# Mutational analysis of a minibinder against a RelE/ParE family toxin

The starting design was a 69-residue helical minibinder directed against a RelE/ParE family toxin from a type II toxin-antitoxin system.

Target sequence: MRIFKNAWFERFARKQKIRDEMLREAVRRAERGLIDADLGGGVIKQRVARPGQGRAGGYRTLILYCQRHRAFFVYGFAKNQQANISDEEEAAFKKAARHVLKLTDEQLYALILKGQFSEVEHDGETVS

Starting binder sequence: MSEEERRRRRRRFRSRIFQILMKMLVNIYLVLAGDDDPESYEKAYDEFFDMSDDELDKLFDSAIERSAQ

The binder's second helix laid I17, I20, L21, M24 and I28 across a largely nonpolar target surface that included W8, Y75, F93, L111 and F117. Its fourth helix ran past the target's K95, H99, K102 and Q107, mixing packing with salt bridges and hydrogen bonds. No binding was measured; every structure and effect described here is a prediction. Each mutant was built on and compared with the template, the best binder design up to that point.

1. Bearing F18H and A68H, the binder was predicted to bind with about unchanged strength. H18 gave up the phenylalanine's packing on target A92 but hydrogen-bonded to the backbone of target E88, possibly an even exchange. Position 68 remained peripheral, and neither mutation was kept.

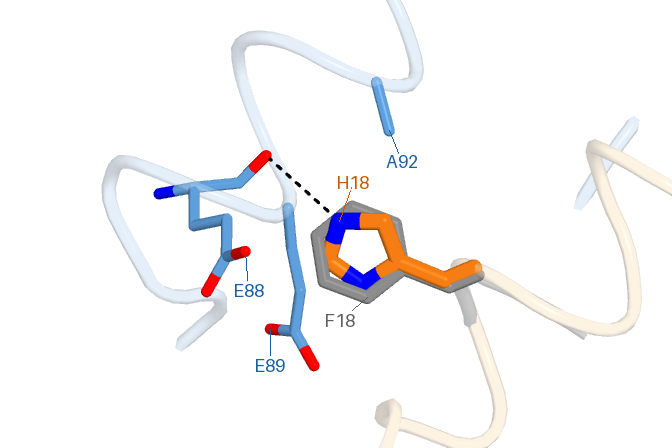
F18H near target E88, E89 and A92, with the old side chain gray, the new one orange and target residues blue. Only one of the repeated predictions is pictured each time, with dashes for its possible hydrogen bonds; the text counts only contacts that most of the models share.

2. The S15R change was neutral for predicted binding and was not retained. The loop serine had hydrogen-bonded to target E89, whereas arginine found no stable partner despite its complementary charge. That bond therefore seemed dispensable.

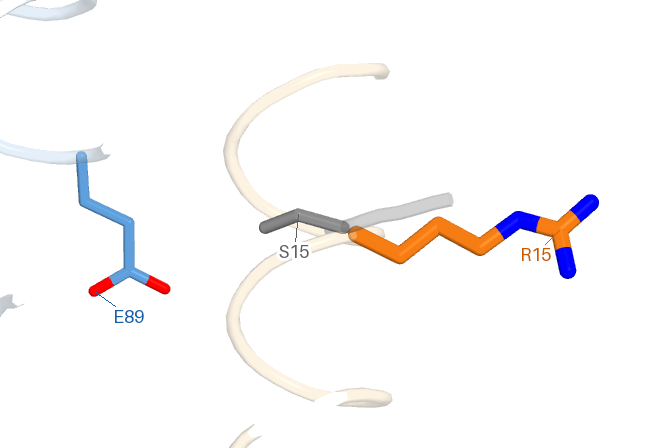
S15R beside target E89.

3. L56F was expected to raise affinity, and this mutant became the template. Leucine in the fourth helix had packed on target K95; the broader aromatic ring reached H99 as well. Covering both plausibly outweighed the loss of binder L25's contact with that histidine.

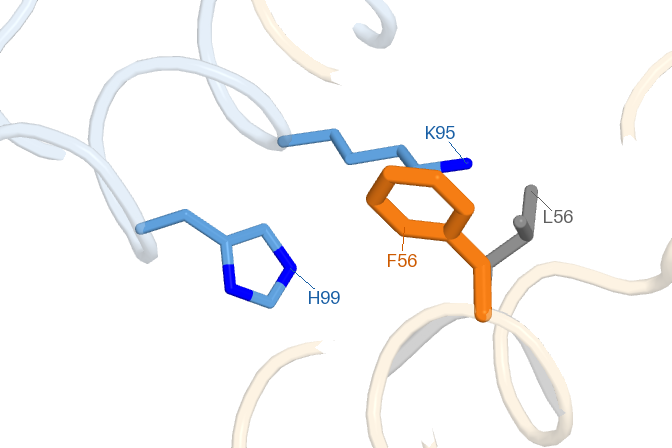
L56F with target K95 and H99.

4. M24L, I28V and F56Y together left a weaker predicted binder, so the template stood. L24 kept target F117 but lost N6 and V100, Y56 lost target H99, and V28 retained its partners. Either loss could have contributed.

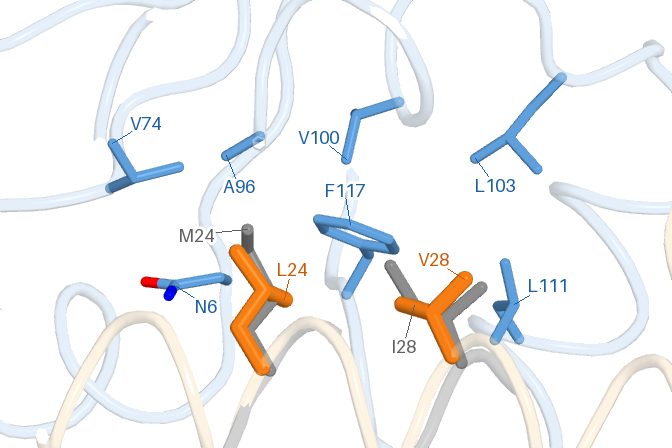
M24L and I28V among target N6, V100, L111, F117 and neighbors.

5. M24L was next evaluated with A68F, giving a looser predicted binder that was discarded. Position 68 offered almost no contact before or after, while L24 again lost target N6 and V100. Branched leucine probably lacked the reach of methionine, although the mutation was not isolated.

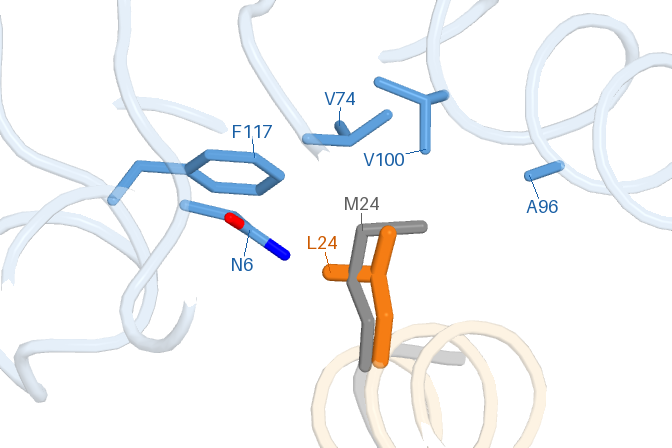
M24L facing target N6, V100 and F117.

6. Against the template, L32K was computed to bind worse and was dropped. Leucine's packing on target Q107 gave way to a hydrogen bond, and nearby binder I28 shifted from target F117 toward V100. The polar contact apparently did not repay the disturbed packing.

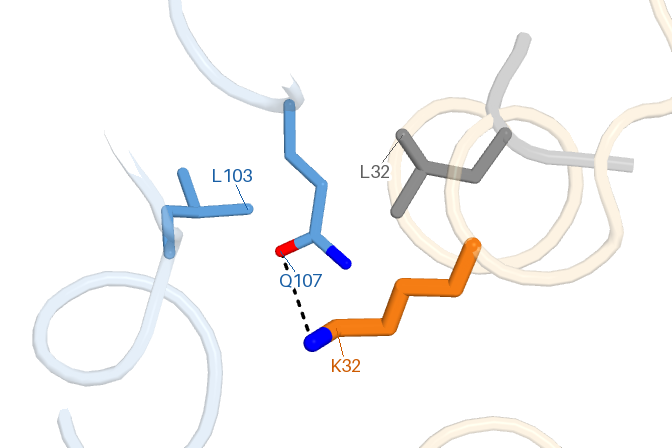
L32K near target L103 and Q107.

7. Bearing F60Y, the binder held the target with similar modelled strength, and the template was unchanged. Both rings packed on target H99, and the added hydroxyl found no partner.

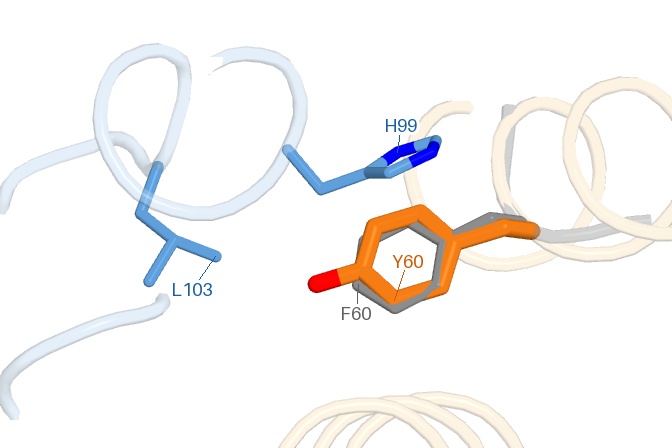
F60Y beside target H99 and L103.

8. The combination of S15P, I20V and D53P hurt predicted binding and was set aside. V20 still packed on target W8 and Y75, and position 15 stayed marginal. P53 lost the aspartate's packing and salt bridge with target K95, and proline may also have strained the fourth helix.

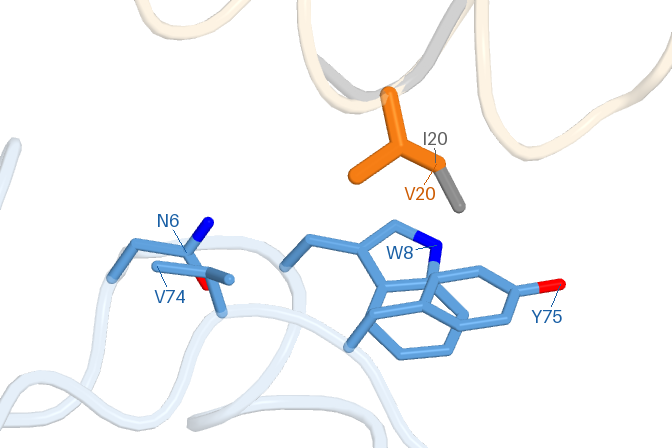
I20V against target W8 and Y75.

9. D61A was expected to leave affinity essentially intact and was not adopted. Alanine abolished the salt bridge to target K102. Surface ion pairs often yield little once the cost of shedding water is paid, which may have applied here.

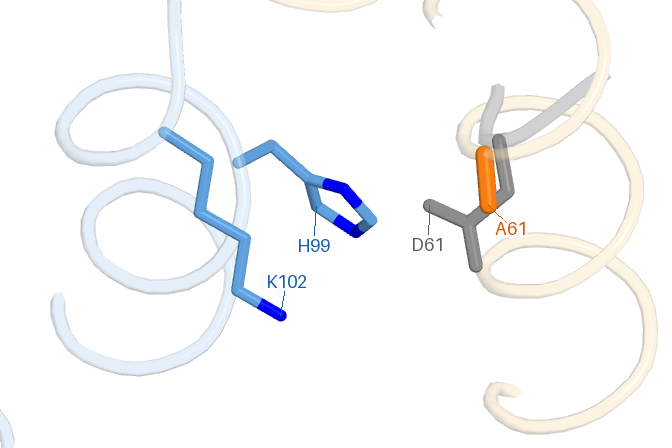
D61A near target H99 and K102.

10. I20V with F60M left a stronger predicted binder, which became the template. Both residues kept their target partners, W8 and Y75 for V20 and H99 for M60. Elsewhere, binder I64 gained packing on target H99, and binder R11 and D61 formed salt bridges with target E88 and R98, respectively. The smaller or more flexible side chains may have let the helices settle, but the credit could not be divided.

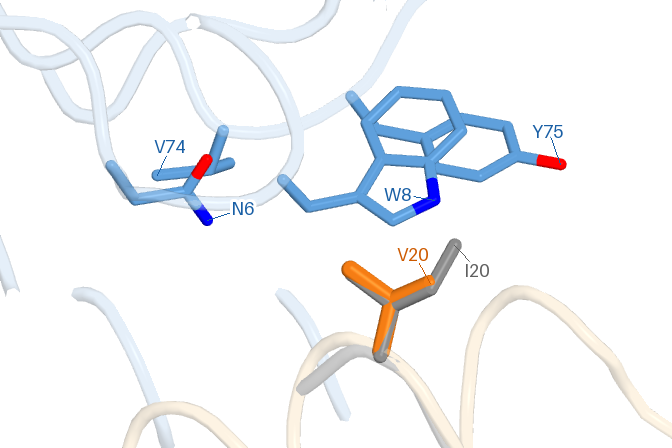
I20V with target N6, W8, V74 and Y75.

11. When D36S was evaluated, predicted binding was about as tight as that of the template, which was retained. Serine lost both packing and a salt bridge with target K114, while binder V31 gained contact with target A110. The loop's charge appeared unnecessary.

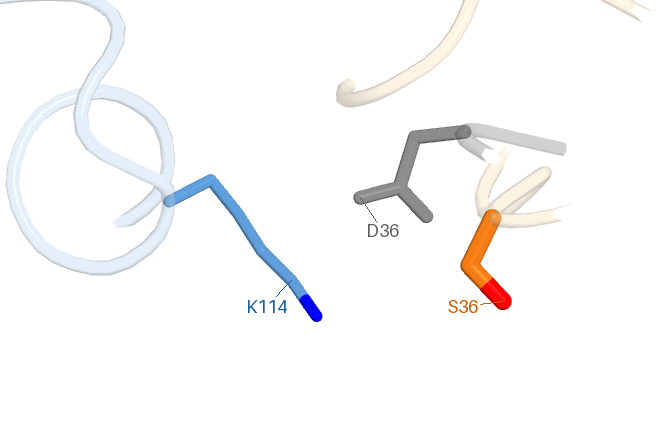
D36S beside target K114.

12. Relative to the template, the R12N, M24L and I28M mutant was computed to bind far worse and was rejected. N12 lost the salt bridge to target E88, and L24 again kept only target F117. M28 left F117 for target H99, V100 and L103, while still touching L111. Its wider contacts evidently did not rescue the combination.

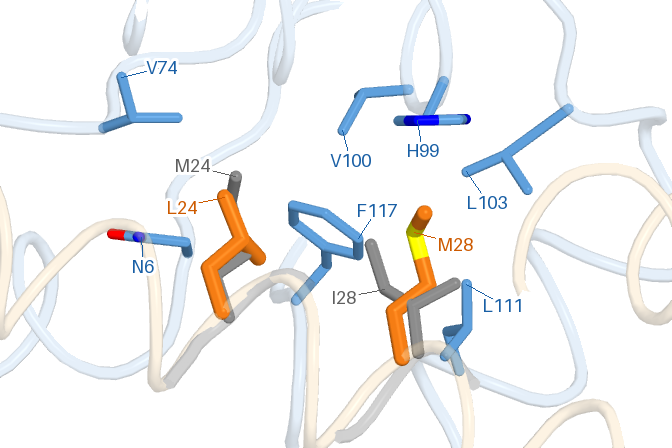
I28M and M24L among target H99, V100, L103, L111 and F117.

13. Bearing M60Q, the binder was predicted to bind much less strongly, and methionine was kept. Glutamine replaced packing on target H99 with a hydrogen bond to its backbone and contact with target K102. Since phenylalanine, tyrosine and methionine had all packed on H99, the site seemed to need a largely nonpolar surface that an amide could not supply.

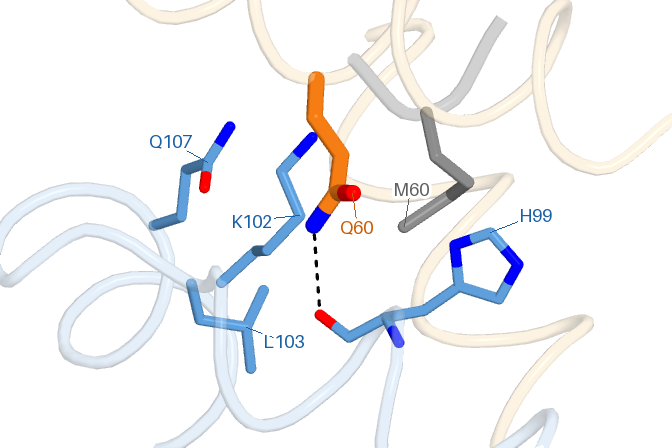
M60Q near target H99 and K102, with the old binder laid onto the new pose.

14. The I17L change hurt predicted binding and was not carried forward. Leucine touched the same target residues as isoleucine: Y75, I85, E89 and F93. The contacts did not explain the decline, though side-chain shape may have mattered.

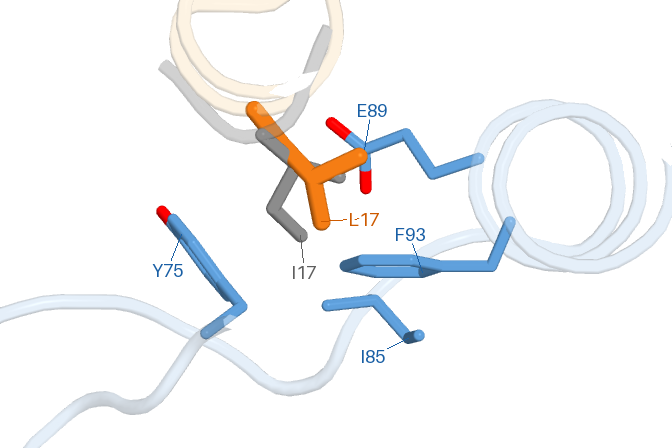
I17L among target Y75, I85, E89 and F93.

15. R8E, L59Y and I64L together were expected to lower affinity, leaving the template in place. E8 brought negative charge close to target E88, and binder R11 lost its salt bridge there. L64 lost packing on target L103, while position 59 stayed off the interface. Repulsion and poorer packing were both plausible causes.

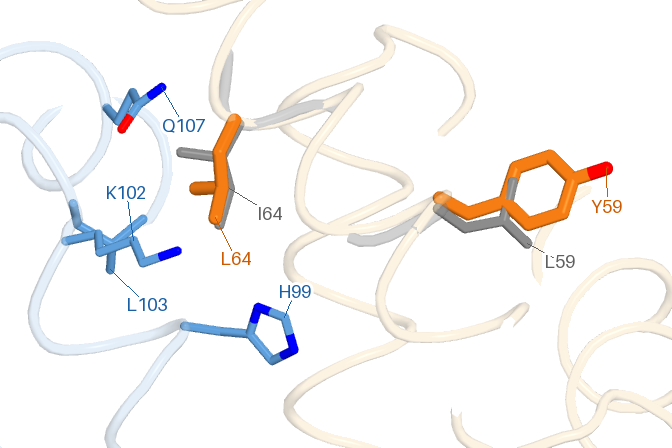
I64L and L59Y, shown with target H99, K102, L103 and Q107.

16. S2T, I17P and A63V left a stronger predicted binder, and all were carried into the template. P17 preserved packing on target Y75, I85, E89 and F93, while positions 2 and 63 had no steady contact before or after. Proline can suit the first turn of a helix and may have stiffened this one, but neither the contacts nor a single mutant established the cause.

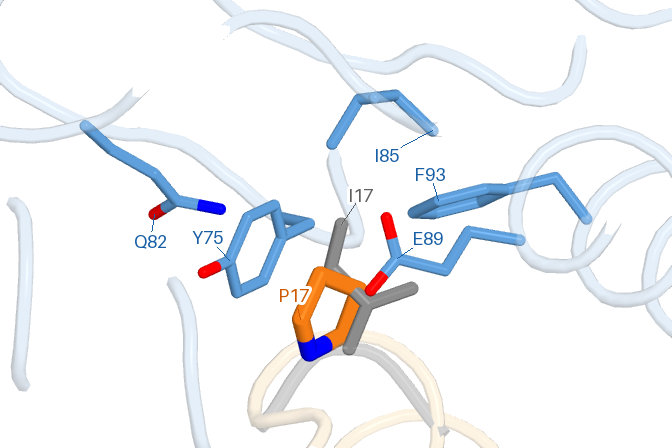
I17P among target Y75, Q82, I85, E89 and F93.

17. Evaluated together, L21F, D36S and D61R gave a looser predicted binder, which was discarded. F21 extended to target K95 and A96, but binder P17 and M24 lost target F93 and V100, respectively, suggesting crowding. R61 forfeited salt bridges to target R98 and K102 and put positive charge in their vicinity. S36 again lost target K114, a loss tolerated earlier.

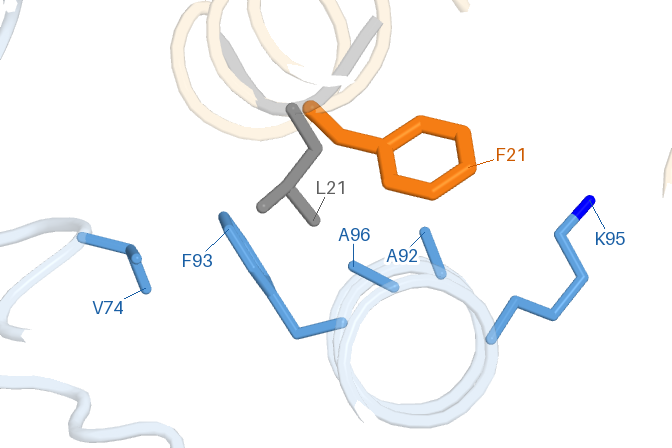
L21F with target A92, F93, K95 and A96.

18. Compared with the template, L32Q with S67Q was computed to bind worse and was not kept. Q32 still packed on target Q107 and added hydrogen bonds to it, while Q67 lost the serine's marginal contact. As with lysine, hydrogen bonding from position 32 brought no evident benefit, perhaps because polar groups were costly to bury there.

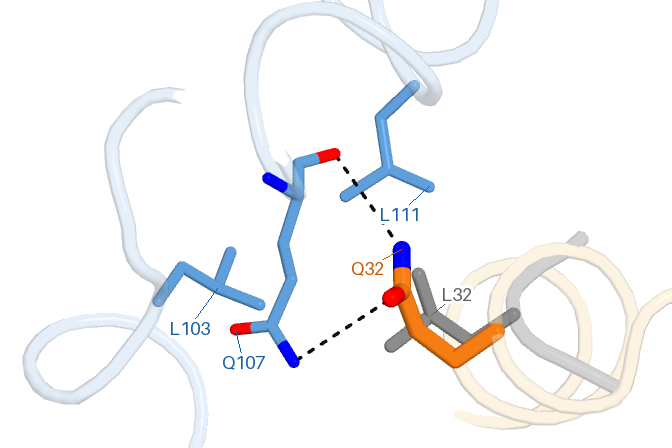
L32Q near target L103, Q107 and L111.

19. Bearing F18Y, K23I and M60F, the binder was predicted to bind less strongly, and the template stood. Y18 and F60 kept their respective contacts with target A92 and H99, and position 23 remained off the interface. Binder P17 and M24 lost target I85 and V100, respectively, hinting at a shifted fit that could not be assigned to one mutation.

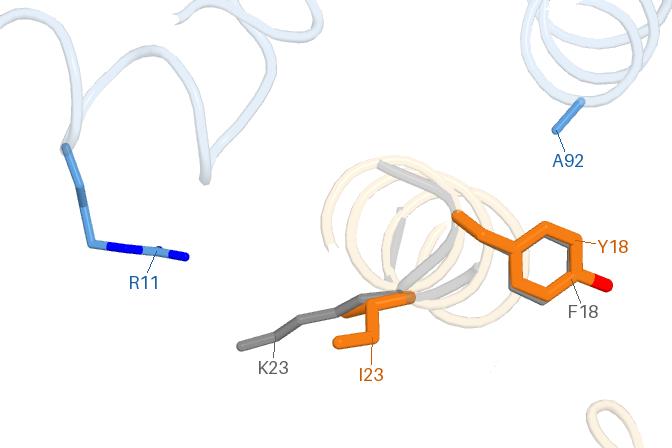
F18Y and K23I, shown with target R11 and A92.

The best design was mutant 16, which carried S2T, I17P, I20V, L56F, F60M and A63V. It was predicted to bind far better than the starting design, with a confidently modelled interface.

Final binder sequence: MTEEERRRRRRRFRSRPFQVLMKMLVNIYLVLAGDDDPESYEKAYDEFFDMSDDEFDKLMDSVIERSAQ

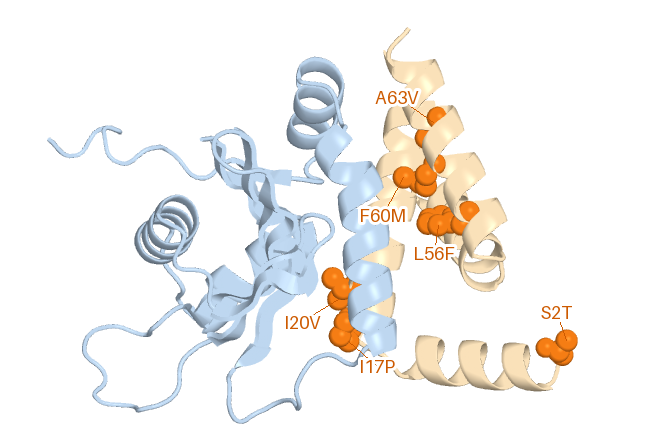
The final complex, with the target pale blue, the binder pale orange and side chains differing from the start as orange spheres.

The predictions favored a closely fitted nonpolar face on the binder's second helix. Proline or isoleucine at 17 and valine or isoleucine at 20 covered the region around target Y75, with L21 on target A92 and F93. M24 reached target V100 and F117, I28 lay on target L111 and F117, and L32 met target Q107. On the fourth helix, they favored methionine at 60 and isoleucine at 64 over target H99, although evidence for both came partly from combined mutations. Phenylalanine was preferred to leucine at 56, even though it made no steady contact in the final model.

Charges at the rim complemented the target, with binder R11 facing E88 and binder D57 and D61 facing K95, R98 and K102. However, the polar contacts of binder S15, D36 and D61 could each be removed at little predicted cost. The predictions argued most clearly against glutamine at 60, lysine at 32 and leucine at 17. Less directly, they disfavored leucine at 24, a bulky ring at 21, proline at 53 and like charges facing the target. New hydrogen bonds did not make up for lost nonpolar packing at positions 32 and 60.